Q: The target is a Desulfovibrio protein with a phage tail assembly chaperone-like domain, and the sequence may cover only that domain.

Target: MMDGPQSSHGSMAMPDGTWGYSTDAIRAERDRLLASCDFTQLPDAPLSAAQKEKWSAYRQALRDISLQAGFPNSVVWPIAPEA

Starting binder, a 126-residue nanobody: QVQLVESGGGPVEAGGSLRLSCAASGRGASSYYMAWFRQAPGKEREFLSVLSPSGELTSIADSVKGRFTMSRDPAKITVYLQMNGLKPEDTAVYYCAAARVLSRVGPYFKIRPNDWGQGTQVTVSS

What is the site like?

A: It spans a helix carrying the target's I26, E29 and R32, a short strand from S74 to V76, and loops that include W19, Y21, N73 and W77. Numbering runs sequentially along each chain, with no antibody scheme. All structures and outcomes here are computed, and none is measured at the bench.

Q: The first step combines R104F and F109M in the binder's CDR3. What happens?

A: The pair ranks far lower than the start. The binder's R104 lies against the target's Y21 and N73, sharing a backbone hydrogen bond with N73, while F109 touches W19 and Y21. The variant has no reliable placement on the target, and the loss cannot be assigned to either mutation.

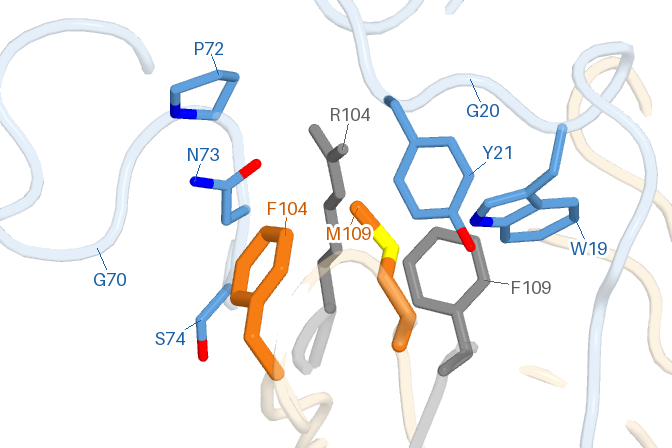
R104F and F109M near the target's W19, Y21 and N73, with old side chains gray, new ones orange and target residues blue. Throughout, dashed lines are the polar contacts of just the one model drawn; the text goes by what most predictions agree on, which may be fewer bonds.

Q: What about Y33R, in CDR1?

A: The modelled interface deteriorates sharply. The binder's Y33 rests against the target's W77 and hydrogen bonds to it, whereas with arginine no dependable pose emerges. A flexible, charged chain is probably a poor substitute for a flat ring beside tryptophan.

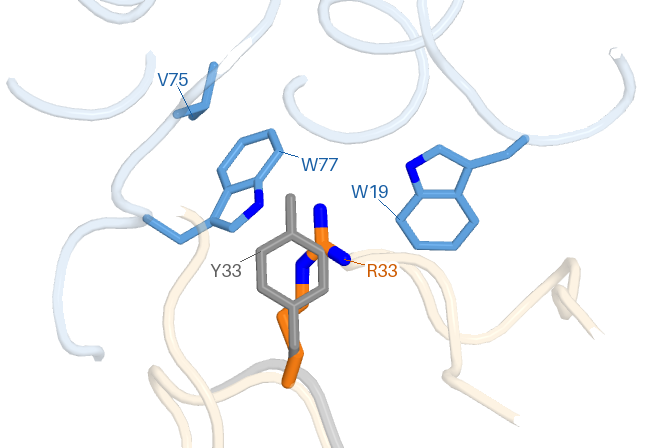
Y33R with the target's W19, V75 and W77.

Q: How does S54A fare in CDR2?

A: It ranks far lower. The binder's S54 hydrogen bonds to the target's E29 and R32, and its backbone also bonds to E29. Alanine lacks only the hydroxyl, yet the placement becomes uncertain, suggesting that this small polar group helps fasten CDR2 to the charged face of the helix.

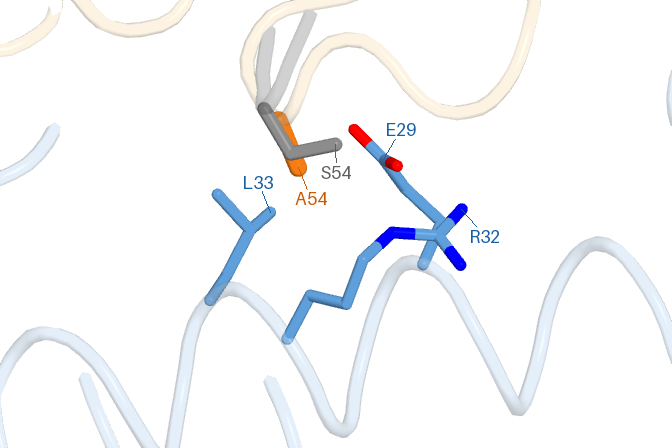
S54A beside the target's E29, R32 and L33.

Q: And F109R by itself?

A: This brings a large drop in rank. The phenylalanine's contacts with the target's W19 and Y21 give way to a complex with no settled arrangement. Binder position 109 seems to suit an aromatic ring better than a positive charge. The starting design is still the running best.

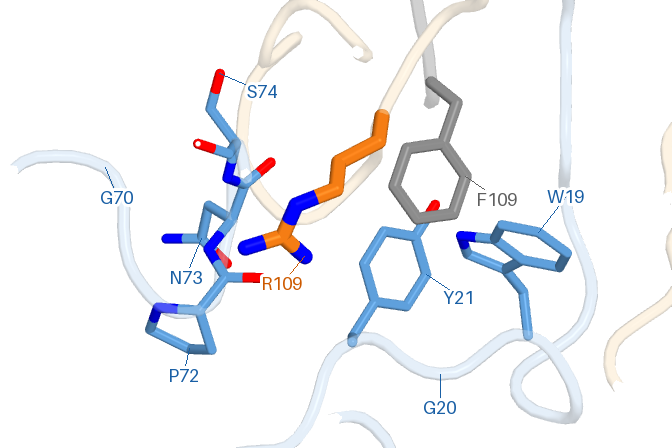
F109R near the target's W19, Y21 and P72.

Q: What does Y32P do in CDR1?

A: The modelled interface improves, and this becomes the running best. The binder's Y32 touches the target's I79, while the proline makes no consistent contact, and the whole pose shifts. The binder's P53 now meets E29, L57 meets Y21, and R100 gains a backbone-to-backbone hydrogen bond with W77. In exchange, P53 leaves W77, and S31 loses I79 and its bond to the P78 backbone.

The benefit is presumably indirect, perhaps because proline restricts the shape of CDR1. The steps that follow start from this shifted pose.

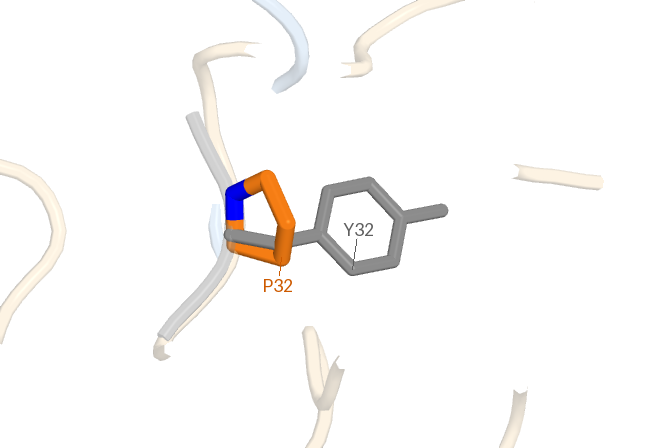
Y32P, with the old binder laid onto the new pose and no target residue near enough to draw.

Q: With P32 in place, how does Y33D compare?

A: It ranks far below the running best. The binder's Y33 now lies against both Y21 and W77 of the target, and aspartate leaves no credible pose. Since both charges fare badly here, the likely requirement is a broad, uncharged ring against these aromatic neighbours.

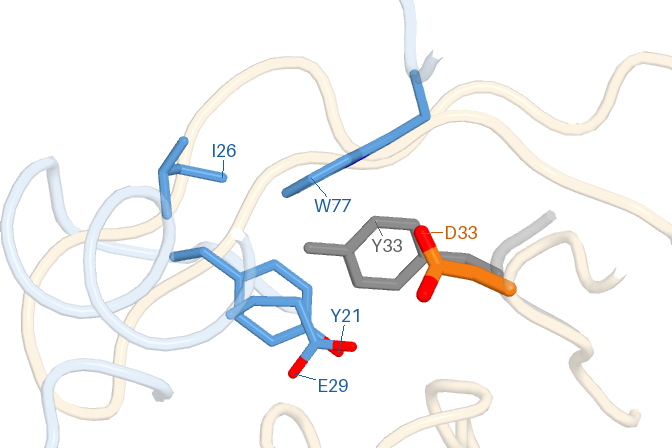
Y33D among the target's Y21, I26, E29 and W77.

Q: Next come S59I in CDR2 and V101I in CDR3. What is the result?

A: Together they make the modelled interface deteriorate badly. The binder's S59 sits against the target's W19, and V101 only grazes the strand from S74 to V76. With both enlarged, the binder has no reliable placement. Crowding is possible, but neither mutation is tested alone.

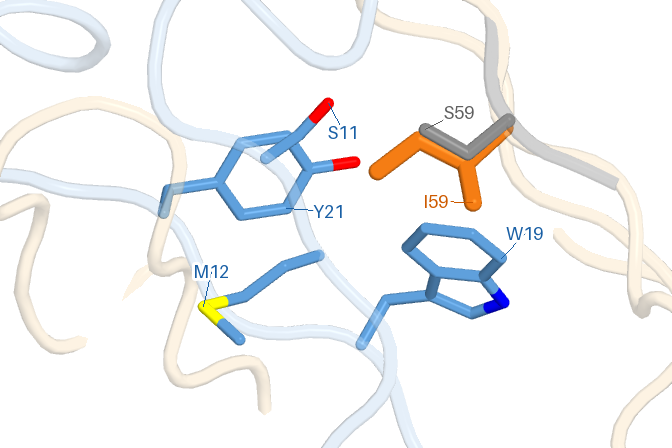
S59I near the target's M12, W19 and Y21.

Q: What about L102Y, in CDR3?

A: The design ranks much lower. The binder's L102 nestles against the target's Y21 and W77, while its backbone hydrogen bonds to that of V75. No convincing pose remains with tyrosine, whose longer, rigid side chain may not fit the space that leucine fills.

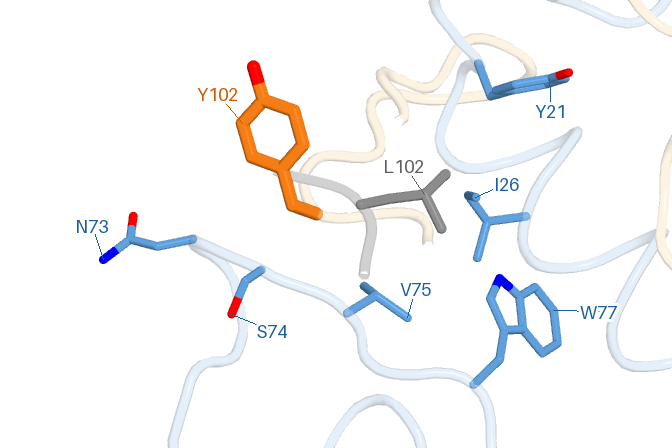
L102Y among the target's Y21, I26, V75 and W77.

Q: And L102I?

A: Here too the modelled interface deteriorates steeply. The leucine's contacts with the target's Y21, W77 and V75 give way to an uncertain placement. Isoleucine matches leucine in size and greasiness but branches closer to the backbone, so the position appears to select for shape as well as hydrophobicity.

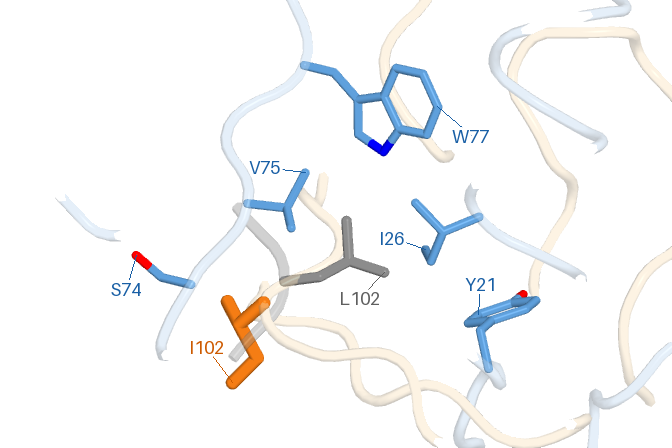
L102I beside the target's Y21, V75 and W77.

Q: How do V50W in CDR2 and P107W in CDR3 fare together?

A: They rank far lower. The binder's V50 just brushes the target's W19 and Y21, and P107 brushes Y21, S22 and T23. The two tryptophans yield no trustworthy pose. Light contact need not mean there is room for a large ring, though either mutation could be responsible.

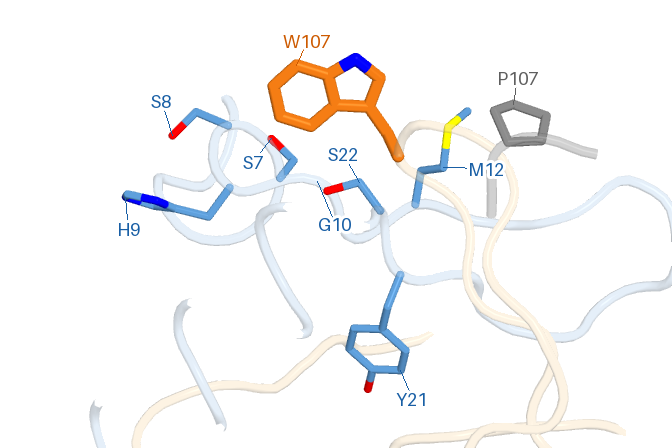
P107W near the target's H9, M12, Y21 and S22.

Q: What happens with S52G in CDR2 plus R100A in CDR3?

A: The fall in rank is large. The binder's S52 touches and hydrogen bonds to the target's E29. R100 lies against I79 and bonds to the W77 backbone through both its own backbone and its side chain. The variant has no settled pose. Each mutation removes a hydrogen-bonding side chain, and their shares of the loss cannot be separated.

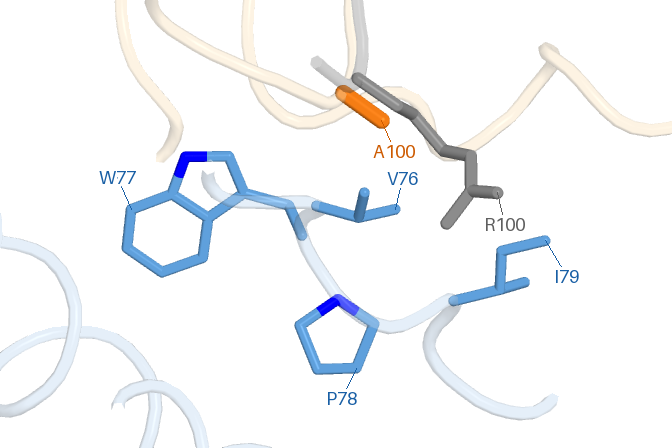
R100A beside the target's V76, W77, P78 and I79.

Q: And V50I with the CDR3 mutation S103G?

A: The modelled interface deteriorates greatly. The binder's V50 has only slight contact with the target's W19 and Y21, as does S103 with N73 and S74, yet the variant's placement is uncertain. Such light contacts do not explain the loss. Added bulk at 50 or a looser loop at 103 could contribute.

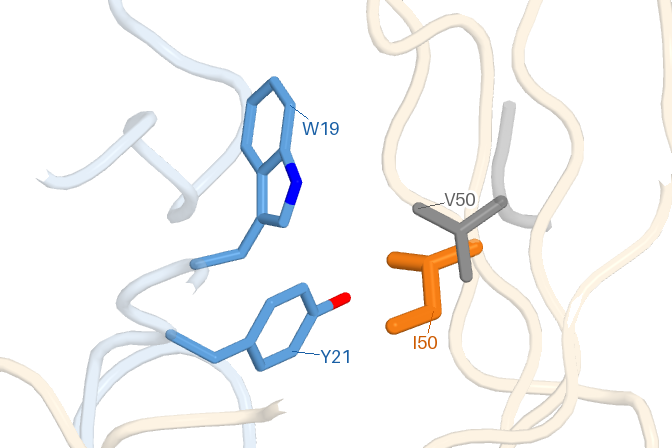
V50I next to the target's W19 and Y21.

Q: What does E56R do in CDR2?

A: It ranks about level, so the running best keeps E56. Either side chain rests against the target's R32. Elsewhere, the binder's L57 picks up H9 and K110 picks up M14, with no net benefit. Tolerance of a charge reversal suggests that this contact depends little on electrostatic attraction.

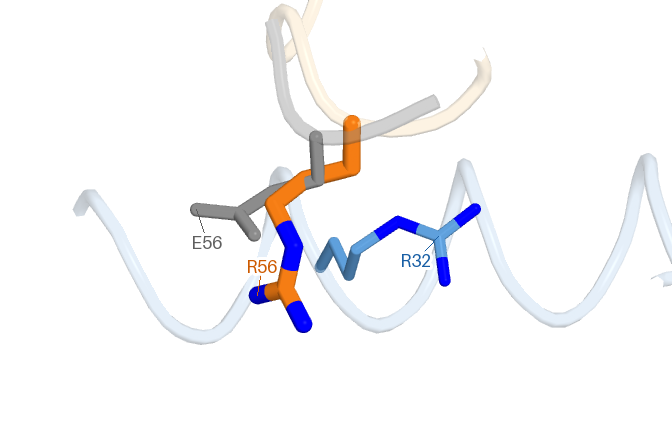
E56R beside the target's R32.

Q: How about S103E and F109Y, both in CDR3?

A: The pair ranks higher and becomes the running best. The binder's E103 only skims the target's N73 and S74, as serine does. In this pose, F109 lies against the target's I26 and V75 and shares a backbone hydrogen bond with Y21. Tyrosine keeps all of that, adds contact with P72 and hydrogen bonds to the P72 backbone. Nearby, the binder's L102 gains I26, while Y108 loses S22.

Keeping the ring while offering a hydroxyl to a backbone carbonyl is a plausible reason for the gain, but no variant separates F109Y from S103E. Both are carried forward.

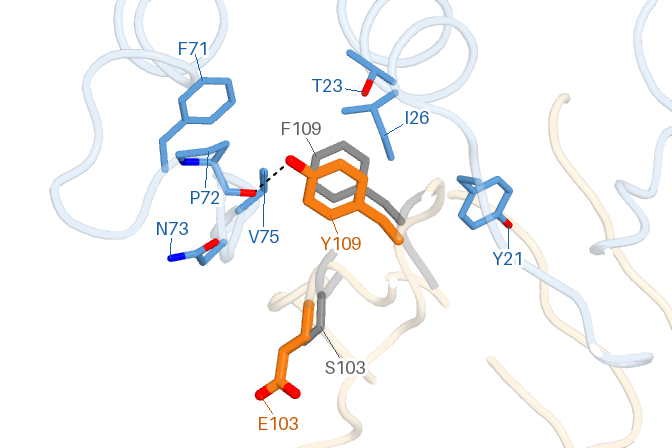
S103E and F109Y with the target's Y21, I26, P72, N73 and V75.

Q: What follows from R104M?

A: The modelled interface is essentially unchanged, and R104 stays. Methionine keeps the arginine's contact and backbone hydrogen bond with the target's N73, and also touches P72. Meanwhile the binder's L102 trades I26 for Y21. The charge at 104 looks dispensable, as one might expect when the hydrogen bond comes from the backbone.

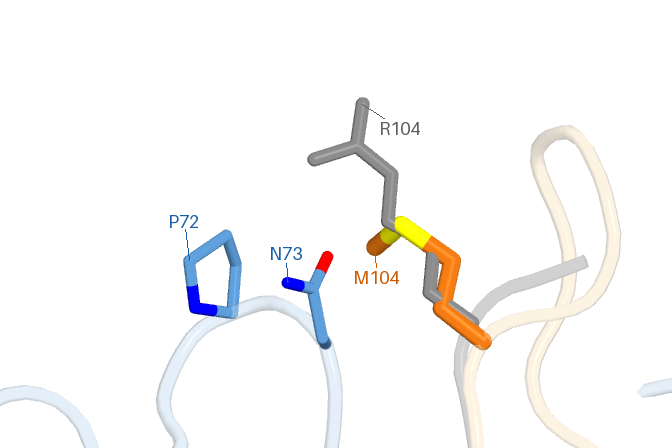
R104M beside the target's P72 and N73.

Q: And R100Q?

A: It ranks lower than the running best. Glutamine preserves the backbone pairing with the target's W77 and the contact with I79, but loses the arginine side chain's hydrogen bond to the W77 backbone. The shorter side chain probably cannot reach it, which suggests that R100 also matters in the earlier pair containing R100A.

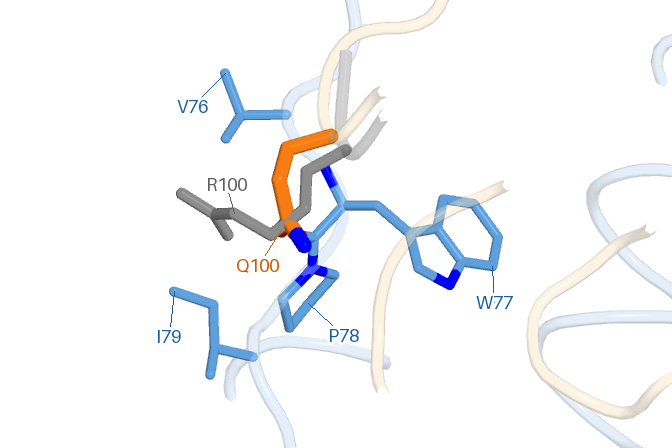
R100Q with the target's V76, W77, P78 and I79.

Q: What does L102P give?

A: A severe deterioration of the modelled interface. The binder's L102 touches the target's I26 and pairs with the V75 backbone, and proline leaves no dependable pose. Proline has no backbone NH to donate and cannot fill leucine's space. Tyrosine and isoleucine have that NH and also rank far lower, so side-chain fit is the likelier common thread.

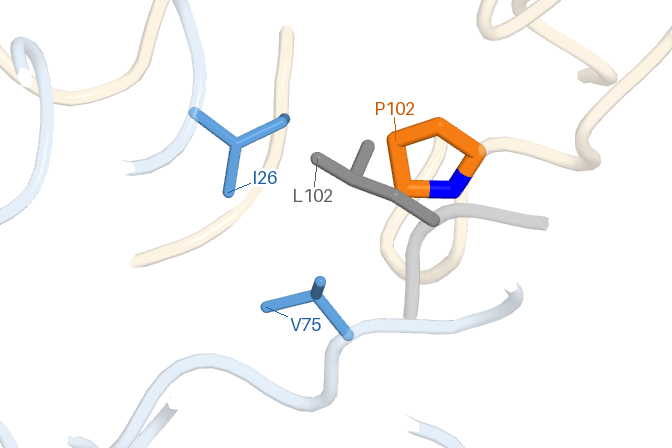
L102P beside the target's I26 and V75.

Q: Which design is best overall?

A: The one carrying Y32P, S103E and F109Y. It ranks far higher than the start, although its predicted interface is only moderately confident, and whether it really binds is unknown.

Final sequence: QVQLVESGGGPVEAGGSLRLSCAASGRGASSPYMAWFRQAPGKEREFLSVLSPSGELTSIADSVKGRFTMSRDPAKITVYLQMNGLKPEDTAVYYCAAARVLERVGPYYKIRPNDWGQGTQVTVSS

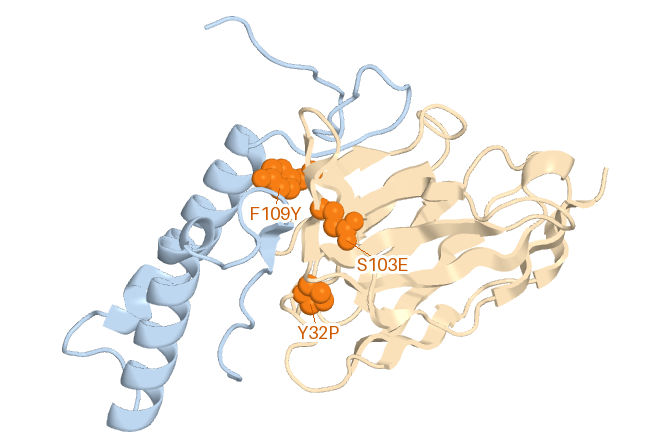
The final complex, with the target pale blue, the binder pale orange and side chains that differ from the start as orange spheres.

Q: What does this target want from a binder?

A: The predictions favor a CDR3 that forms backbone hydrogen bonds along the target's strand and its flanks, with binder residues 100, 102 and 104 meeting W77, V75 and N73. Position 100 prefers arginine's long hydrogen-bond donor, and 102 prefers leucine over every alternative tried. Position 109 suits an aromatic ring against the target's I26 and V75, with tyrosine also reaching the P72 backbone, though its gain comes together with E103.

In CDR1, the predictions favor tyrosine at 33 against the target's Y21 and W77, and proline at 32, apparently for loop shape. In CDR2, they favor a small hydroxyl side chain at 54 for the target's E29 and R32, with S52 also bonding to E29. Binder positions 56 and 104 allow some latitude in charge.

What they disfavor is charge at 33, arginine at 109, removing the hydroxyl at 54, shortening 100 and reshaping 102. Added bulk at 50, 59, 101 or 107 deserves caution too, but that evidence comes only from paired mutations.